Engineer: The target is a bacterial DUF1801 domain-containing protein: MVKETDTYYLNISEPNRCTLLALRDVILDLDETIIEFLKHKIPCFEYGGKVFCYLWIDKETNKPCILMQEGKKLNHLDLEKTKHKQIEIFRINPNEDLPIKKIISVLNTGLEFLKKE

The starting binder is a nanobody: QVQLQESGGGLVQPGGSLRLSCAASGFPFIVYRMSWVRQAPGEGREWVSYIRSGGFRKYYADSVKGRFTIARDNVKNTLYLLMDSLKSDDTAVYYCARHDQNTKRSQPLEGADVWGQGTQVTVSS

Here is the predicted structure of the unmutated complex.
Amino acid sequence: MVKETDTYYLNISEPNRCTLLALRDVILDLDETIIEFLKHKIPCFEYGGKVFCYLWIDKETNKPCILMQEGKKLNHLDLEKTKHKQIEIFRINPNEDLPIKKIISVLNTGLEFLKKE
Amino acid sequence: QVQLQESGGGLVQPGGSLRLSCAASGFPFIVYRMSWVRQAPGEGREWVSYIRSGGFRKYYADSVKGRFTIARDNVKNTLYLLMDSLKSDDTAVYYCARHDQNTKRSQPLEGADVWGQGTQVTVSS
């Protein structure tokens, strides 16, 4: 059966769908205990019952984004601040190769933070 | 109807190459993890490789690492296995299989729910 999260990706047009599916791959491979579900109508990823990150398309820029739930606590140079008190954002340029080293660095920093809590 | 159809098998000499294809139909291919599994005569099924839905994460059994390449074309709904430097031990029926995205990478065959009919690869000296 097609899951609710799978339907989210199916409704996204290319090239954003390809980028989001690649990001999904990377996130799910970080740790086998990470689960995916919809929260706030976007893909949410949890580690140990705690929200880790979301995948999102910024409607103003039409860019795929990773929303780091505890972003402000990470102090990661590649995350951008938002108006939310905790969430910081990594924006993906879909017209360039994925910056995989930066993406993995951001994600690992966030995951290690959650493991220490 | 959900279907997987393998093709591209055949007889090849040791050191040779083959490209296997698996045509998928009847389901949204792009959201599923896909794998290749092989079965030699008289043996159980052995996973060979898998590829996540985005095509970005790929994994190989040690016995084929460096020699085989998995790929997918999400526009044509087709899975591939490029096999190089073939050995007699690679002789088997090769199946493609569909998996849920939550299948754990440490258990690569867990959750396979659709199988193809298989294509025979024979490597004879």

How does it sit?

Analyst: The interfaces are model-generated and the binding effects predicted from them, so neither is measured. Numbering is sequential along each chain, with no antibody scheme.

In CDR1, Pro28, Ile30 and Val31 gather around target Leu10. CDR2 lies against a target helix, offering backbone hydrogen bonds to its Asp25 and salt bridges to its Asp29. CDR3 reaches target Lys3, Arg24, Asp29 and Glu32.

Engineer: In CDR3, Asn102 grazes target Lys3, and Arg105 hydrogen-bonds to the backbone of target Asp29. What does p.Asn102Pro with p.Arg105Ser do to binding?

Analyst: Predicted binding is reduced. The mutant cannot be placed reliably, so contacts offer no explanation and neither mutation can be singled out. The start remains the parent, meaning the best design so far.

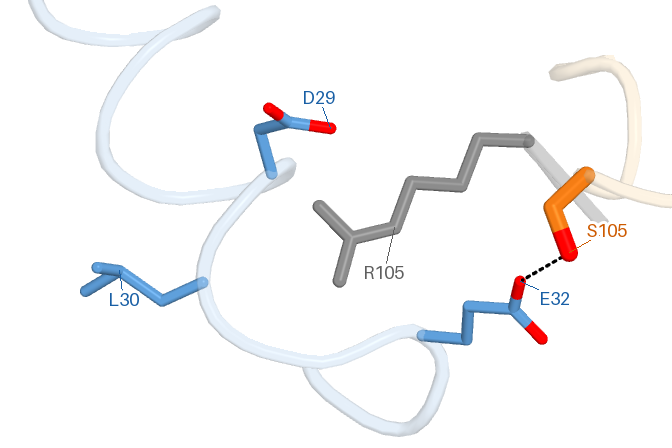
Binder p.Arg105Ser beside target Asp29, Leu30 and Glu32, with the old side chain gray, the new one orange and target residues blue. Only one of the repeated predictions is pictured each time, with dashes for its possible hydrogen bonds; the description keeps to bonds found in a majority of the models.

Engineer: CDR2's Arg57 rests against target Asp25 and Val26 and forms a salt bridge with Asp29. Does binding survive p.Arg57Ser?

Analyst: Yes, and it is predicted to improve, so this becomes the parent. Ser57 hydrogen-bonds to target Asp25 and Asp29, while binder Arg105 gains a backbone hydrogen bond to target Glu32. A small polar residue probably fits the helix closely enough to outweigh the lost salt bridge.

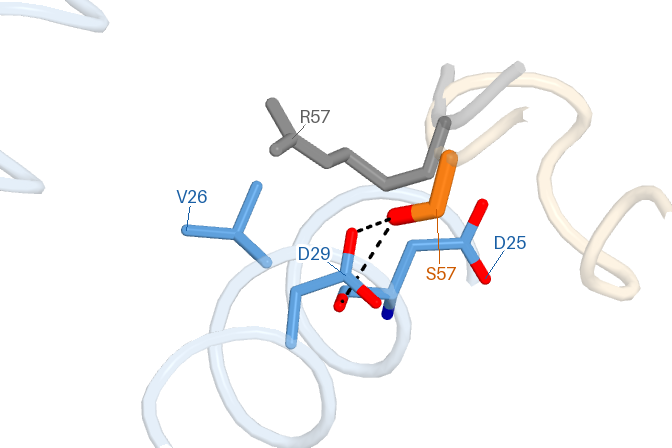
Binder p.Arg57Ser beside target Asp25, Val26 and Asp29.

Engineer: Neighbouring Phe56 touches target Asp25 and Ile100, its backbone bonding to Asp25. Is p.Phe56Ile tighter, looser or the same?

Analyst: Tighter in the model, and it carries forward. Ile56 keeps the backbone bond and sits against target Ala22 and Asp25. A compact branched side chain may suit this helical surface better than a ring.

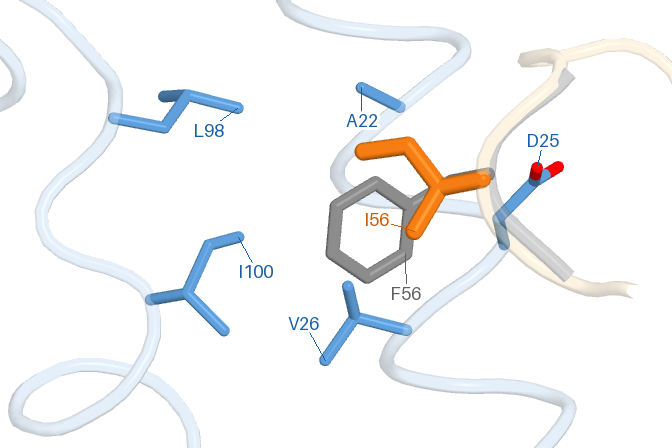
Binder p.Phe56Ile among target Ala22, Asp25, Val26, Leu98 and Ile100.

Engineer: Binder Val31 contacts target Asp6 and Leu10, while Arg105 hydrogen-bonds with target Asp29 and Glu32. Does p.Val31Arg with p.Arg105Lys give better affinity than the parent?

Analyst: No, predicted affinity is far poorer, and no dependable placement emerges. A long, charged arginine may fit badly beside target Leu10, but the two mutations cannot be separated.

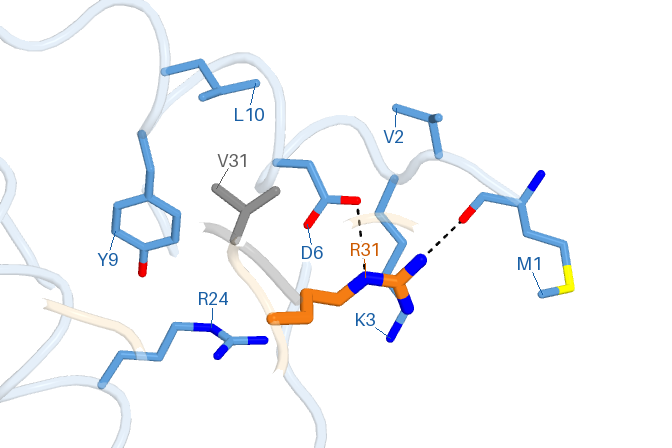
Binder p.Val31Arg near target Lys3, Asp6, Tyr9, Leu10 and Arg24.

Engineer: CDR1's Arg33 has no lasting contact with the target. What follows from p.Arg33Ala?

Analyst: Enhanced predicted binding, making this mutant the parent. Ala33 has no lasting contact either, so direct interactions do not explain the gain.

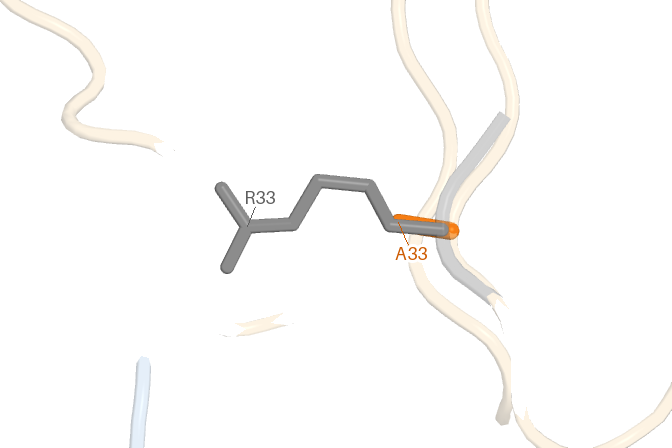
Binder p.Arg33Ala, with no target residue close enough to draw.

Engineer: Binder Val31 touches target Asp6 and Leu10, and its backbone now bonds to target Arg24. Binder Ile56 meets target Ala22 and Asp25. Does binding withstand p.Val31Tyr with p.Ile56Val?

Analyst: No, it is predicted to weaken greatly. The binding position is too uncertain to read contacts from. Tyrosine might crowd the Leu10 patch, though shortening residue 56 could also contribute.

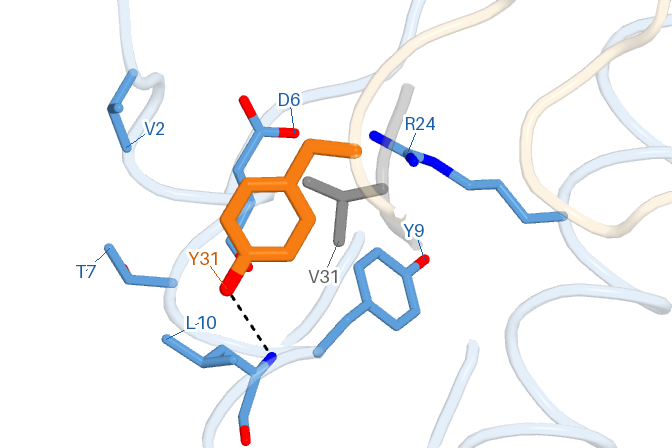
Binder p.Val31Tyr near target Val2, Asp6, Tyr9, Leu10 and Arg24.

Engineer: Binder Ser57 hydrogen-bonds to target Asp25 and Asp29, while CDR3's His99 makes no regular contact. What is the verdict on p.Ser57Leu with p.His99Ile?

Analyst: Looser, as computed. Leu57 touches both aspartates without hydrogen bonding, and Ile99 stays unengaged. Binder Gly55 and Ile56 lose their backbone bonds to target Asp25, although binder Ser53 and Gln101 gain bonds to it. That fits a preference for a small polar residue at 57, without clearing the mutation at 99.

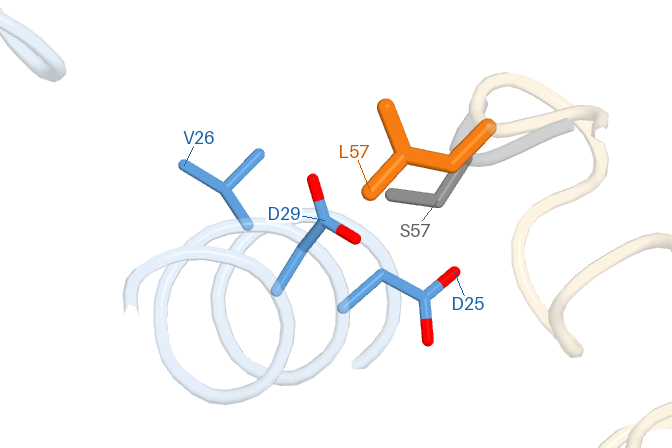
Binder p.Ser57Leu beside target Asp25, Val26 and Asp29.

Engineer: CDR2's Ser53 hydrogen-bonds to target Arg24. Does p.Ser53Thr improve on the parent's affinity?

Analyst: No, expected affinity is poorer. Thr53 makes a backbone bond to target Asp25 instead, and binder Val31 also loses its bond to Arg24. The added methyl may disturb how both loops meet that arginine.

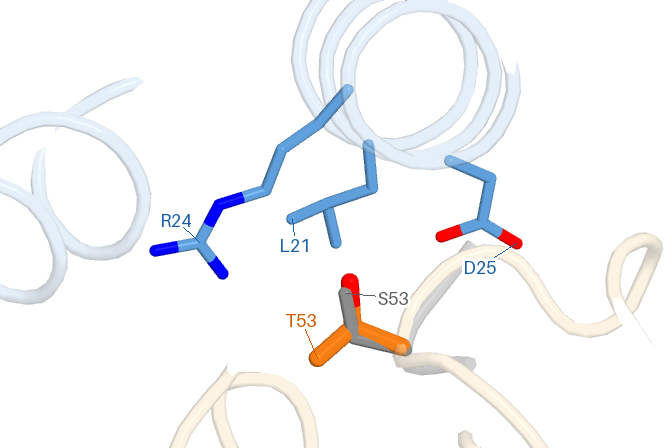
Binder p.Ser53Thr beside target Leu21, Arg24 and Asp25.

Engineer: CDR2's Arg52 lies along target Asp25 and Leu28 and forms a salt bridge with Asp29. How does p.Arg52His affect binding?

Analyst: Predicted binding is sharply reduced. His52 retains only the Asp25 contact, and binder Ser57 loses its bond to Asp29. Histidine, shorter and mostly neutral, probably cannot supply the reach and charge this acidic patch favors.

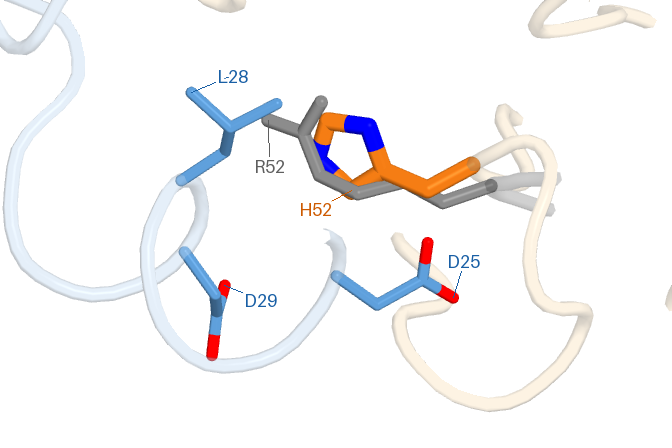
Binder p.Arg52His beside target Asp25, Leu28 and Asp29.

Engineer: In CDR3, Asn102 only brushes target Lys3, and Pro108 has no persistent contact. Does binding hold up under p.Asn102Ser with p.Pro108Leu?

Analyst: Yes, modelled binding improves, and both mutations enter the parent. Ser102 hydrogen-bonds to Lys3, while Leu108 remains unengaged. Binder Ser106 loses a hydrogen bond to target Glu32, and binder Asp100 comes near the like charge of target Asp6. The new bond may outweigh those costs, but neither mutation can take the credit alone.

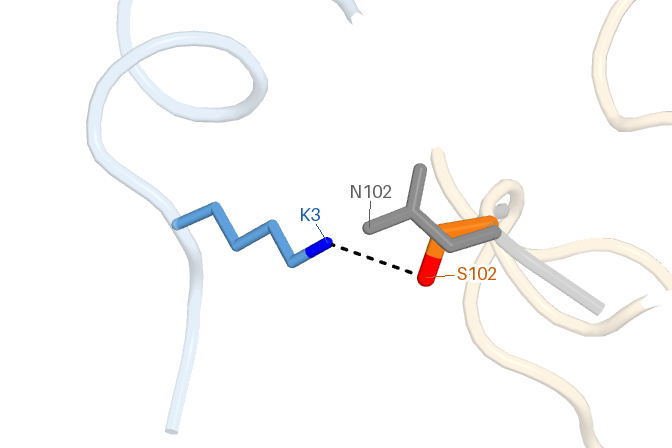
Binder p.Asn102Ser beside target Lys3.

Engineer: Binder Val31 still rests against target Asp6 and Leu10, with its backbone bond to Arg24. Is p.Val31Asp tighter, looser or unchanged?

Analyst: Far looser, by prediction. Asp31 gives up Leu10 and the Arg24 bond, and puts a negative charge beside Asp6. Binder Ile30 gains target Tyr9 and Leu21, but binder Pro28, Ser53 and Asp100 all shed contacts. Repulsion and lost hydrophobic packing are the likely causes.

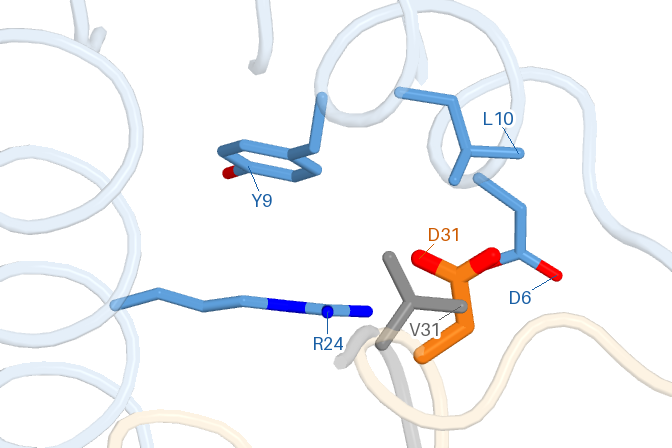
Binder p.Val31Asp among target Asp6, Tyr9, Leu10 and Arg24.

Engineer: CDR2's Tyr59 leans on target Asp29 and hydrogen-bonds to it. Does p.Tyr59Asp raise affinity?

Analyst: No, predicted affinity is about equal, and the parent keeps tyrosine. Asp59 has no stable contact, but binder Arg105 gains a salt bridge to Asp29 and binder Ile30 reaches target Leu21. Those may compensate, or the tyrosine may simply contribute little.

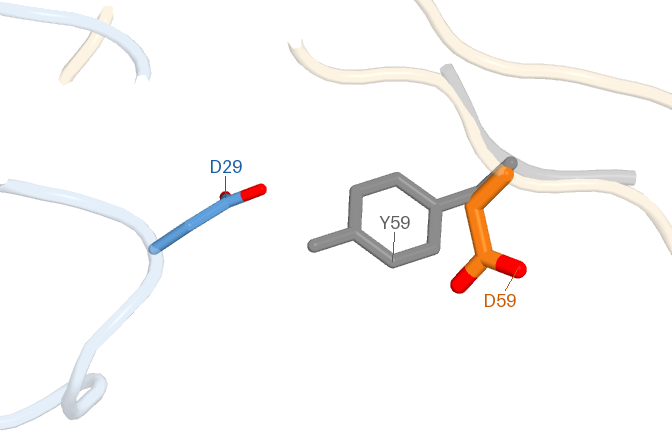
Binder p.Tyr59Asp near target Asp29.

Engineer: Binder Ile56 meets target Ala22 and Asp25, and CDR3's Gln101 lies against target Arg24 and Leu28. What is the consequence of p.Ile56Leu with p.Gln101Tyr?

Analyst: Greatly reduced binding in the model. Leu56 keeps Ala22 and the backbone bond but loses its packing against Asp25. Tyr101 adds contacts with target Lys3 and Asp6, and hydrogen bonds to target Thr5 and Glu36. Extra contacts evidently need not mean a better fit. The ring's bulk or the altered branching at 56 could be responsible.

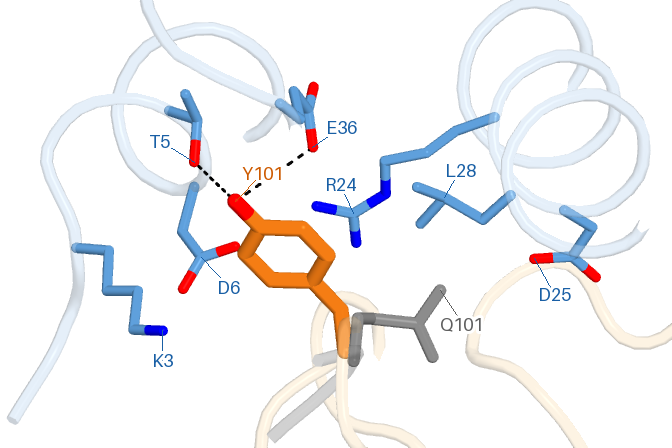
Binder p.Gln101Tyr among target Lys3, Thr5, Asp6, Arg24, Leu28 and Glu36.

Engineer: Does binding stay intact with p.Val31Leu, which enlarges the binder residue touching target Asp6 and Leu10?

Analyst: No, it is predicted to weaken. Leu31 touches both but loses the backbone bond to target Arg24. Binder Ile30 gains target Leu21, while binder Pro28 and Asp100 lose packing against target Val2 and Lys3, respectively. The site seems to select for size and shape as well as hydrophobicity.

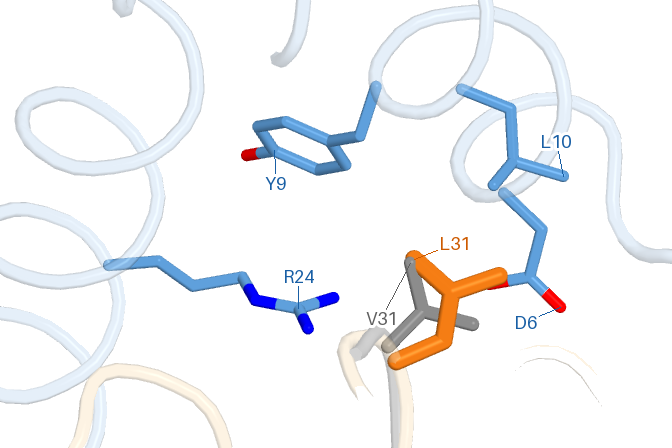
Binder p.Val31Leu among target Asp6, Tyr9, Leu10 and Arg24.

Engineer: CDR1's Ile30 sits against target Leu10 and Arg17. What is the verdict on p.Ile30Trp?

Analyst: Much looser, as computed. Trp30 keeps both contacts and adds target Leu21, so contacts alone do not explain the drop. The large ring may be hard to accommodate.

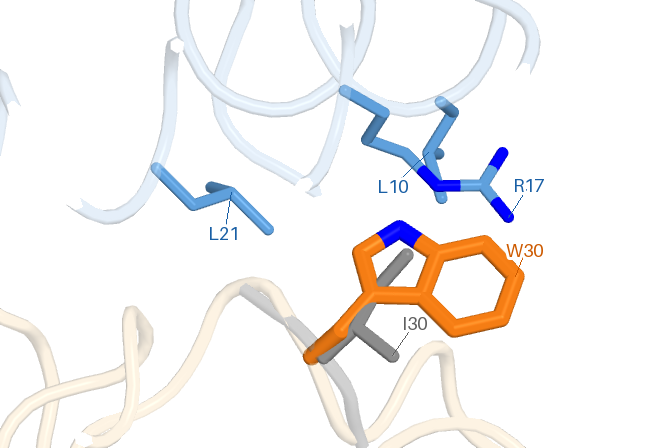
Binder p.Ile30Trp beside target Leu10, Arg17 and Leu21.

Engineer: CDR2's Gly54 bonds through its backbone to target Asp25. CDR3's Asp100 forms a salt bridge with target Lys3, close to target Asp6. Does p.Gly54Phe with p.Asp100Ala beat the parent's affinity?

Analyst: No, predicted affinity is poorer. Phe54 keeps the bond and reaches target Cys18, Leu21 and Ala22, but Ala100 hardly meets Lys3. Contacts shift along CDR2, with Ser53 switching from target Arg24 to Asp25 and Ser57 losing its backbone bond. Either that rearrangement or the missing salt bridge could account for it.

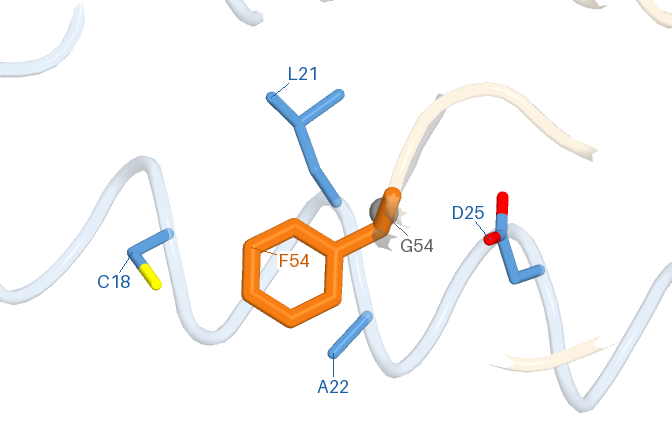
Binder p.Gly54Phe beside target Cys18, Leu21, Ala22 and Asp25.

Engineer: Binder Ile30 touches target Leu10 and Arg17, and binder Val31 touches target Asp6, Leu10 and Arg24. What does p.Ile30Glu with p.Val31Leu do?

Analyst: It greatly reduces predicted binding. Glu30 forms a salt bridge with Arg17 but leaves Leu10, Leu31 keeps valine's contacts, and both reach target Leu21. Since p.Val31Leu alone costs less, glutamate probably adds to the damage, its charge pairing a poor substitute for hydrophobic cover of Leu10.

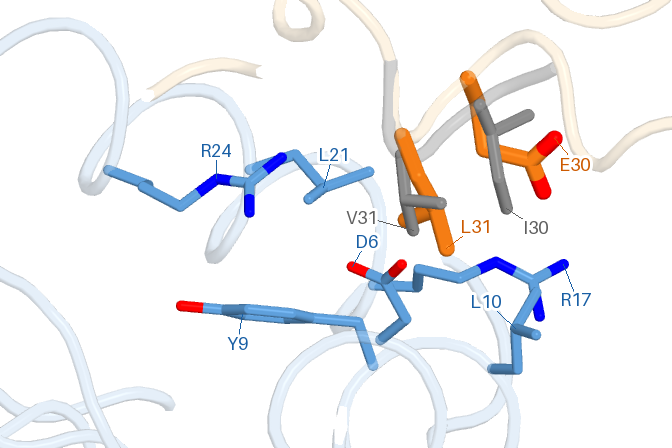
Binder p.Val31Leu and p.Ile30Glu among target Asp6, Tyr9, Leu10, Arg17, Leu21 and Arg24.

Engineer: Which design ranks highest overall?

Analyst: The one carrying p.Arg33Ala, p.Phe56Ile, p.Arg57Ser, p.Asn102Ser and p.Pro108Leu. Its predicted binding is far better than the start's, and its interface is modelled with confidence. Its sequence is: QVQLQESGGGLVQPGGSLRLSCAASGFPFIVYAMSWVRQAPGEGREWVSYIRSGGISKYYADSVKGRFTIARDNVKNTLYLLMDSLKSDDTAVYYCARHDQSTKRSQLLEGADVWGQGTQVTVSS

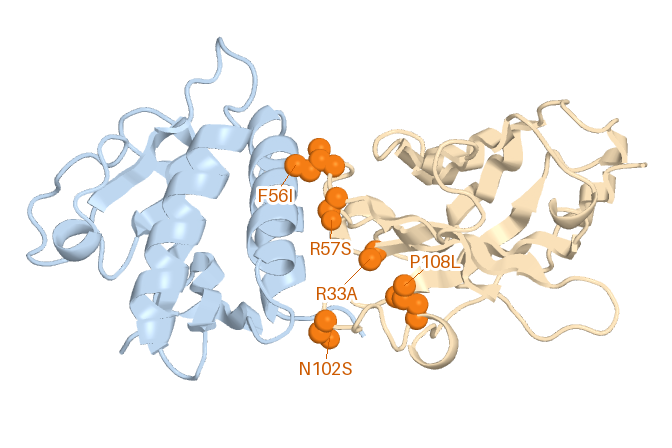
The whole final complex, with the target pale blue, the binder pale orange and side chains that differ from the start as orange spheres.

Engineer: What does this target want from a binder?

Analyst: The predictions favor compact, branched hydrophobic residues around target Leu10, namely Ile30 and Val31 in CDR1. Mutants with bulkier or charged residues there all fare worse.

Along the target helix bearing Arg24, Asp25 and Asp29, they favor a CDR2 with long, positive Arg52, small polar Ser53 and Ser57, and isoleucine over phenylalanine at 56. The backbone from Gly54 to Ser57 bonds to Asp25, and mutants that disturb this pattern rank lower. Binder Tyr59 appears more tolerant.

Elsewhere in the binder, they favor alanine over arginine at 33. Asp100, Gln101, Ser102, Arg105 and Leu108 are supported less firmly, through paired mutations only. Throughout, they argue against adding large aromatic rings merely to gain contacts.